# Substitutions in a minibinder against a Butyrivibrio DUF4274 domain-containing protein

Target sequence: MSINAEEIKEVRRAVYELDKDTVIKYVSELDNPEMLHVYASNYNWGDGFDIPKAIIDNPKCGLSTALMIFYGADGYTYLSGREENANMSKWNEFVTGLYYDIVNGKFLSNGIAFTVPLTKVQKYKLDKVVSPKETVFITDIDGEEMDICI

Starting binder, 64 residues: MSPEFERALREEAERAKRELPGASEKEIRNAIEKEKPELRRLNARNPNSEAVEEFHRIVREVLA

Binder helix 2 lies against target Y16, N42 and N44, helix 3 against target W45, A73 and D74, and the following loop against target G46, G48 and F49. All structures and outcomes here are computed, and no binding has been measured.

Each candidate is compared with the parent sequence, the best design up to that point. Residues belong to the binder unless labelled as the target's.

## R29A/N43V/P47G

As for R29A/N43V/P47G, the binder is predicted to end up binding worse. Positions 29 and 43 only graze the target before and after, but loop residue P47 rests on target G48 and F49, and glycine gives up most of that contact. Neighbouring N48 loses its backbone hydrogen bond to target G46, perhaps because glycine loosens a loop that proline stiffens.

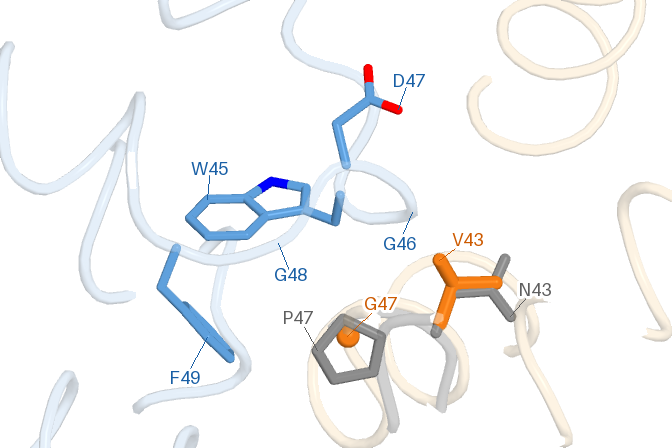
P47G and N43V near target W45 to F49, with old side chains gray, new ones orange and target residues blue. Only one of the repeated predictions is pictured each time, with dashes for its possible hydrogen bonds; the description keeps to bonds found in a majority of the models.

## R41A

Model output for R41A: improved binding to the target. This helix 3 position touches target D74 as either arginine or alanine, and the only contact lost is E33's hydrogen bond to target N44. The arginine makes no salt bridge, so its flexible length may cost more than it returns. R41A is carried forward.

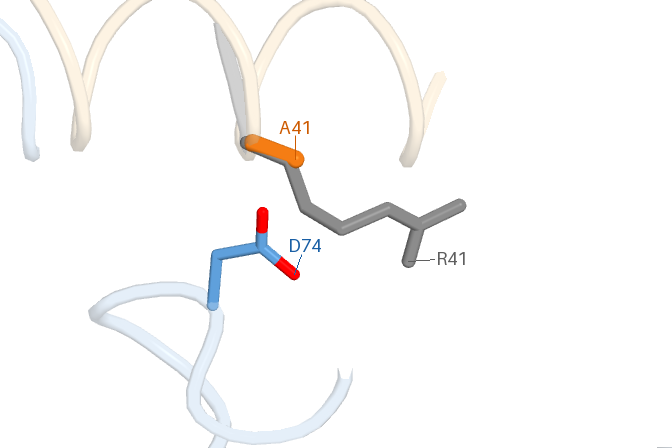
R41A beside target D74.

## P47D/V52Y

The binder with P47D/V52Y should bind far less avidly than the parent sequence. Y52, in helix 4, keeps valine's contact with target G46 and adds hydrogen bonds to target N44 and D47. Aspartate, however, gives up proline's fit against target G48 and F49, and N48's backbone bond disappears again. New hydrogen bonds apparently need not make a better interface.

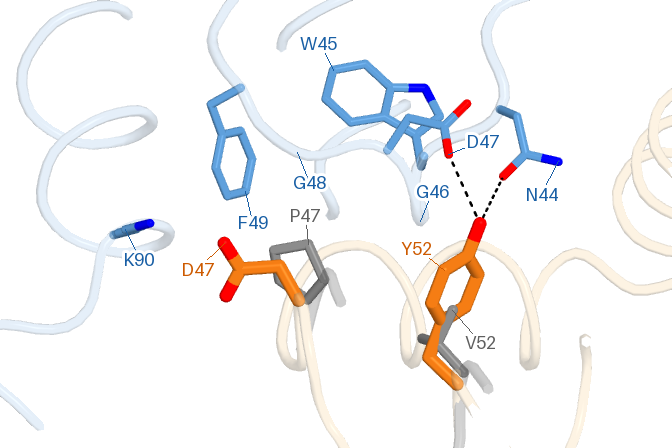
P47D and V52Y near target N44 to F49 and K90.

## E27I/E33Q/K34H

Note on E27I/E33Q/K34H: predicted affinity falls sharply. The candidate cannot be placed reliably on the target. In the parent sequence, E27 forms a salt bridge with target R12, E33 brushes target N44 to G46, and K34 touches target C149. Helix 2 loses all these charges together, so no single cause stands out.

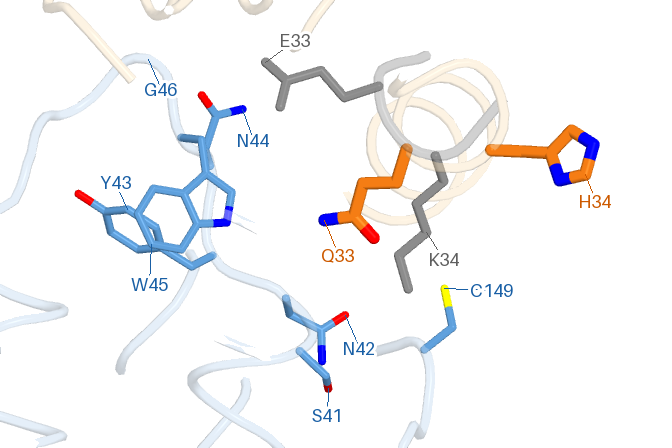
K34H and E33Q laid onto the earlier design's pose, near target S41 to G46 and C149.

## E27A/N30S/E33T

Once E27A/N30S/E33T is in the sequence, affinity is expected to be much lower. The binding position is again uncertain. Alanine cannot keep the salt bridge to target R12, and serine may be too short to reproduce N30's hydrogen bonds to target Y16, N44 and the N42 backbone.

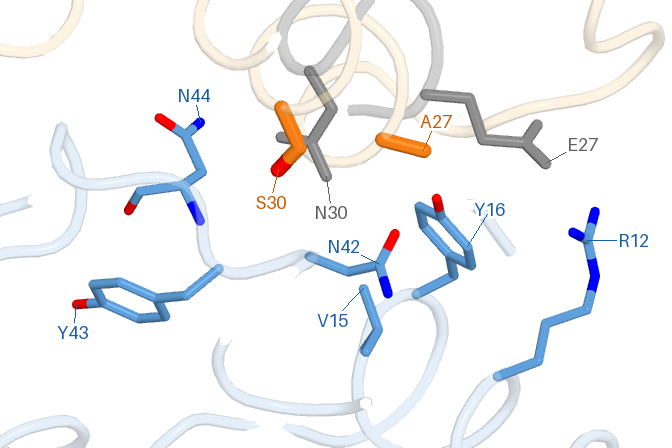
N30S and E27A near target R12, V15, Y16 and N42 to N44.

## L39V/R40K

Against the target, the L39V/R40K form is modelled to perform better than the parent sequence. In helix 3, position 39 makes no lasting contact, and lysine lies on target W45 as arginine does. E33 now settles against target N44 and W45, hydrogen bonding to the latter's backbone, so the gain may be indirect. Both substitutions are kept.

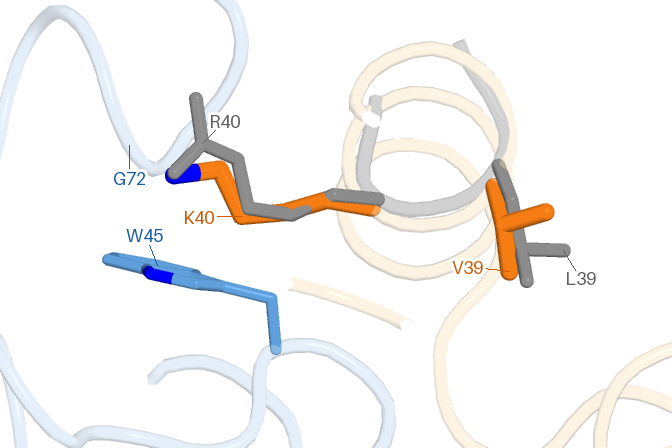
R40K and L39V, with target W45 and G72.

## E33G/K34P

As for E33G/K34P, predicted binding ends up far worse. No dependable complex emerges. The substitutions remove the side chains that meet target N44 and W45 (E33) and target N42 and C149 (K34). Glycine and proline also tend to disrupt helices, so the end of helix 2 may suffer.

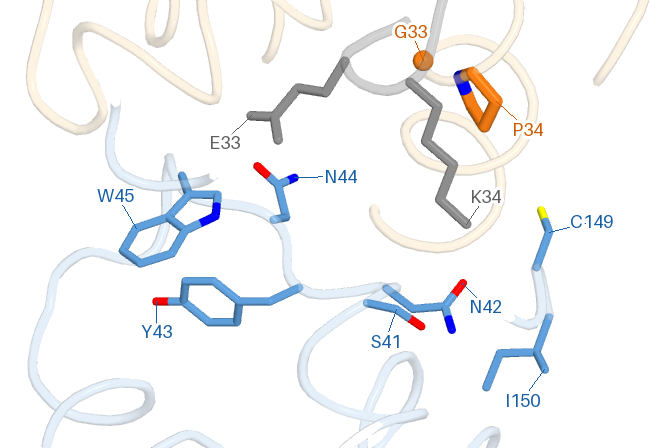
K34P and E33G near target S41 to W45, C149 and I150.

## R29S/K34M/A44F

Model output for R29S/K34M/A44F: severely impaired binding. The binder's placement is unresolved. Serine cannot keep R29's salt bridge to target D47, and methionine lacks the amine that bonds K34 to target N42. Phenylalanine may also crowd the spot where A44, in helix 3, meets target W45 and A73.

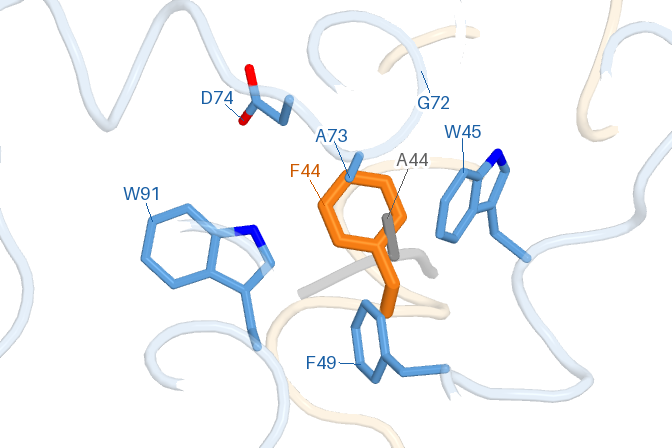
A44F among target W45, F49, G72 to D74 and W91.

## R29M/N30S/N43R

The binder with R29M/N30S/N43R should bind much less avidly than the parent sequence. Its orientation is too uncertain for new contacts to be read. R29's charge beside target D47 is gone, N30's hydrogen-bonding amide is removed, and a long arginine replaces N43 against target G46. Any of these could contribute.

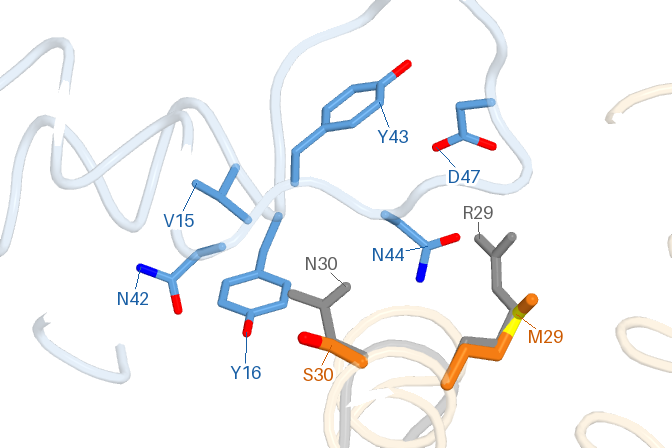
N30S and R29M laid onto the earlier design's pose, near target V15, Y16, N42 to N44 and D47.

## F5M/E27K/K40R

Note on F5M/E27K/K40R: predicted affinity improves. The restored R40 still covers target W45 and now hydrogen bonds to the backbone of target Y71 and G72, which suits a guanidinium group's several donors. K27 stays on target Y16 without the salt bridge to target R12, so that bridge looks dispensable. M5, in helix 1, is off the interface. All three are carried forward, with the credit unassigned.

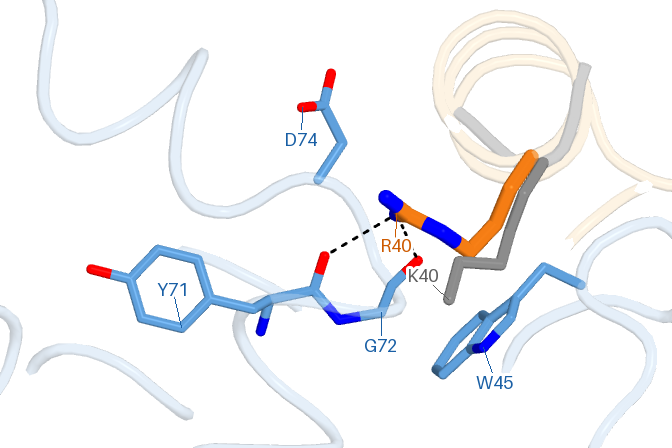
K40R with target W45, Y71, G72 and D74.

## R29K/R40K/N43H

Once R29K/R40K/N43H is in the sequence, predicted affinity is lower. K40 stays on target W45 and G72 but loses the backbone bonds, K29 loses arginine's hydrogen bond to target N44, and position 43 remains marginal. Lysine at 40 was part of an earlier gain, when arginine lacked those bonds, so its effect may depend on context.

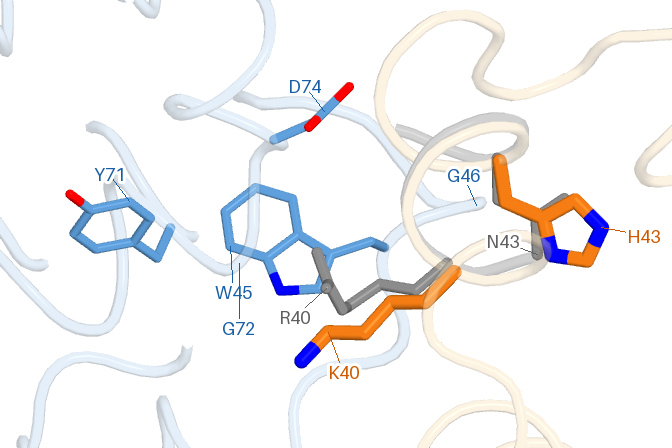
R40K and N43H near target W45, G46, Y71, G72 and D74.

## K26A/N30R/A44V

Against the target, the K26A/N30R/A44V form is predicted to do far worse than the parent sequence. A26 loses lysine's hydrogen bond to the target V15 backbone, and R30 bonds to the backbone of target S41 in place of N42. V44 additionally reaches target F49 and W91, yet A41 leaves target D74 and K34 loses its bond to the target S41 backbone. The added bulk may push the binder out of position.

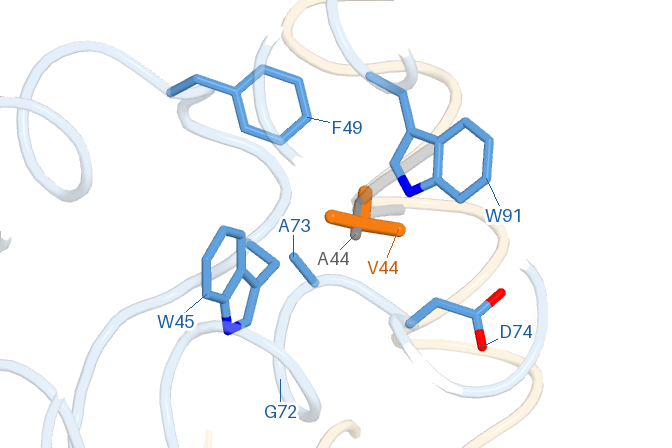
A44V among target W45, F49, G72 to D74 and W91.

## V52T

As for V52T, the binder is computed to end up binding worse. Both residues rest on target G46, so the contacts do not explain the loss. Threonine swaps a methyl for a hydroxyl that finds no target partner, which suggests a preference for a nonpolar group here.

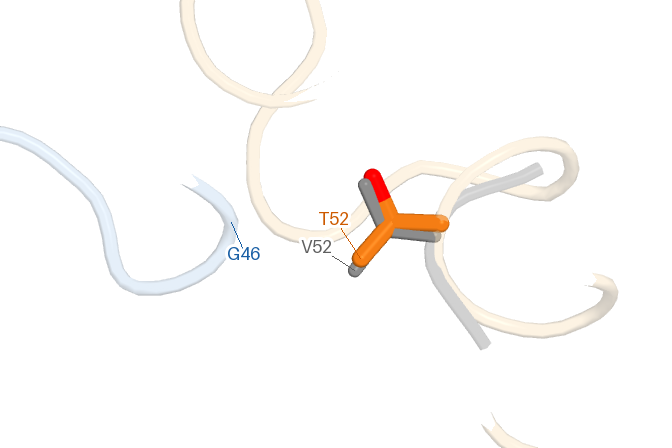
V52T beside target G46.

## K27R/E33M/N48D

Model output for K27R/E33M/N48D: impaired binding to the target. R27 gains a hydrogen bond to the target I150 backbone, but M33 loses hold of target W45. D48 drops the backbone bond to target G46, while P47 and V52 also lose their contacts. A negative charge near target D47 may unsettle the loop.

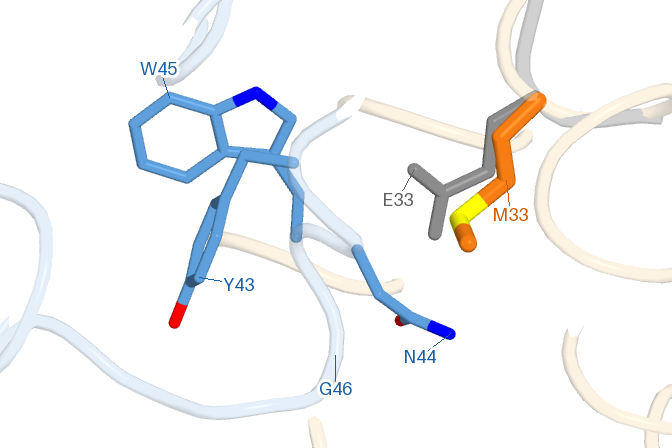
E33M near target Y43 to G46.

## L9A/K36L/E54Q

The binder with L9A/K36L/E54Q should bind more avidly than the parent sequence. These positions, in helix 1, a loop and helix 4, make no sustained target contact, so the effect is presumably indirect. The K26 backbone gains a hydrogen bond to target N44, K27 reaches target I150, and N30 trades its bonds to target N42 and N44 for the target S41 backbone. All three substitutions are kept.

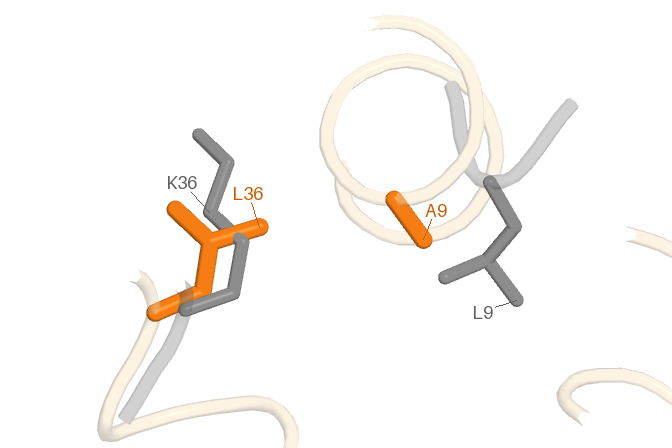
L9A and K36L, with no target residue close enough to draw.

## K34A

Note on K34A: predicted affinity weakens greatly. K34 now hydrogen bonds to the side chain and backbone of target S41 and forms a salt bridge with target D147. Alanine does none of this, and N30 also slips from target S41 and N42. This lone substitution points to lysine as an anchor, consistent with the losses in candidates carrying histidine, proline or methionine here.

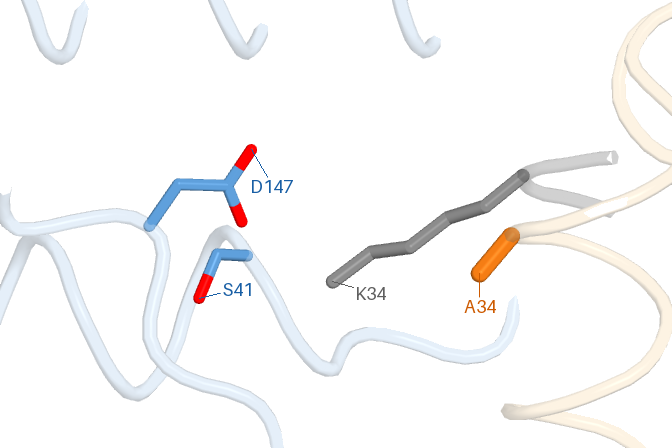
K34A with target S41 and D147.

## N30H/A44M/P47A

Once N30H/A44M/P47A is in the sequence, affinity is expected to drop steeply. M44 spreads onto target F49, D74 and W91, but H30 loses the bond to the target Y43 backbone and A47 only skims target G48. K34 also loses its bonds to target S41. As with valine at 44, wider contact may come at the expense of helix 2's fit.

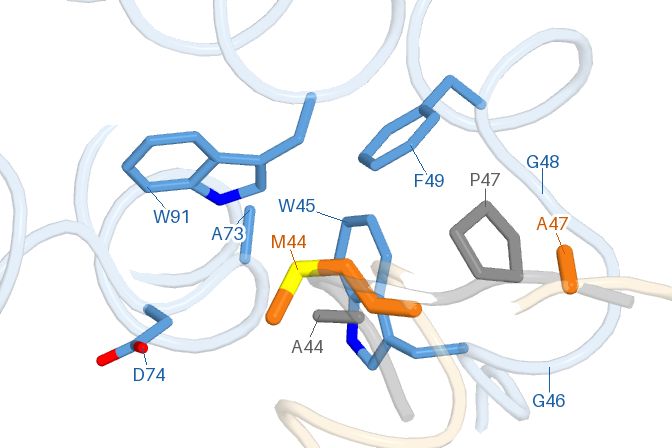
A44M and P47A near target W45, G46, G48, F49, A73, D74 and W91.

## K27V/E33F/V52T

Against the target, the K27V/E33F/V52T form is modelled to fare worse than the parent sequence. V27 keeps target Y16 but no longer reaches target C149 and I150. F33 covers target N44 and W45 without glutamate's hydrogen bond, and T52 eases away from target G46. V52T alone is already unfavorable, so the others' share is unclear.

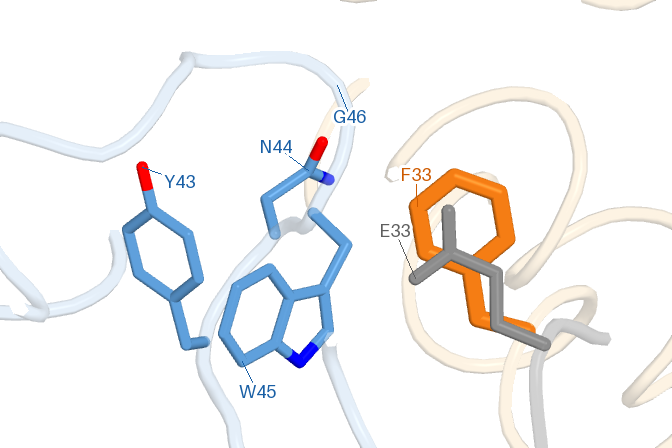
E33F near target Y43 to G46.

## What the predictions favor

The best design carries F5M/L9A/E27K/K36L/L39V/R41A/E54Q. It is predicted to bind far better than the starting binder, with a confidently modelled interface.

Final sequence: MSPEMERAAREEAERAKRELPGASEKKIRNAIEKELPEVRALNARNPNSEAVEQFHRIVREVLA

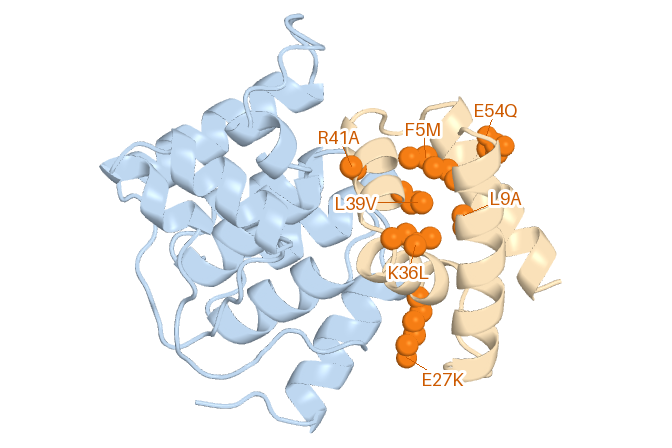
The final complex, with the target pale blue, the binder pale orange and side chains that differ from the start as orange spheres.

Along helix 2, the predictions favor polar side chains able to reach the target's backbone. The clearest case is lysine at 34, joining target S41 and D147. Support for the others comes from combined substitutions: K26 and K27 over target Y16, R29 at target N44, N30 at target S41 to Y43, and E33 at target W45.

In helix 3, they favor arginine at 40, lying on target W45 and bonding to the backbone of target Y71 and G72, along with alanine at 41 and 44. Beyond it, P47 and N48 hold the loop against target G48 and G46, and nonpolar valine is preferred to threonine at 52.

The changes to avoid are removing K34 and, less certainly, replacing N30 or E33, enlarging A44, or altering the P47–N48 loop. Extra contacts seem to offer little when they come at the cost of this arrangement.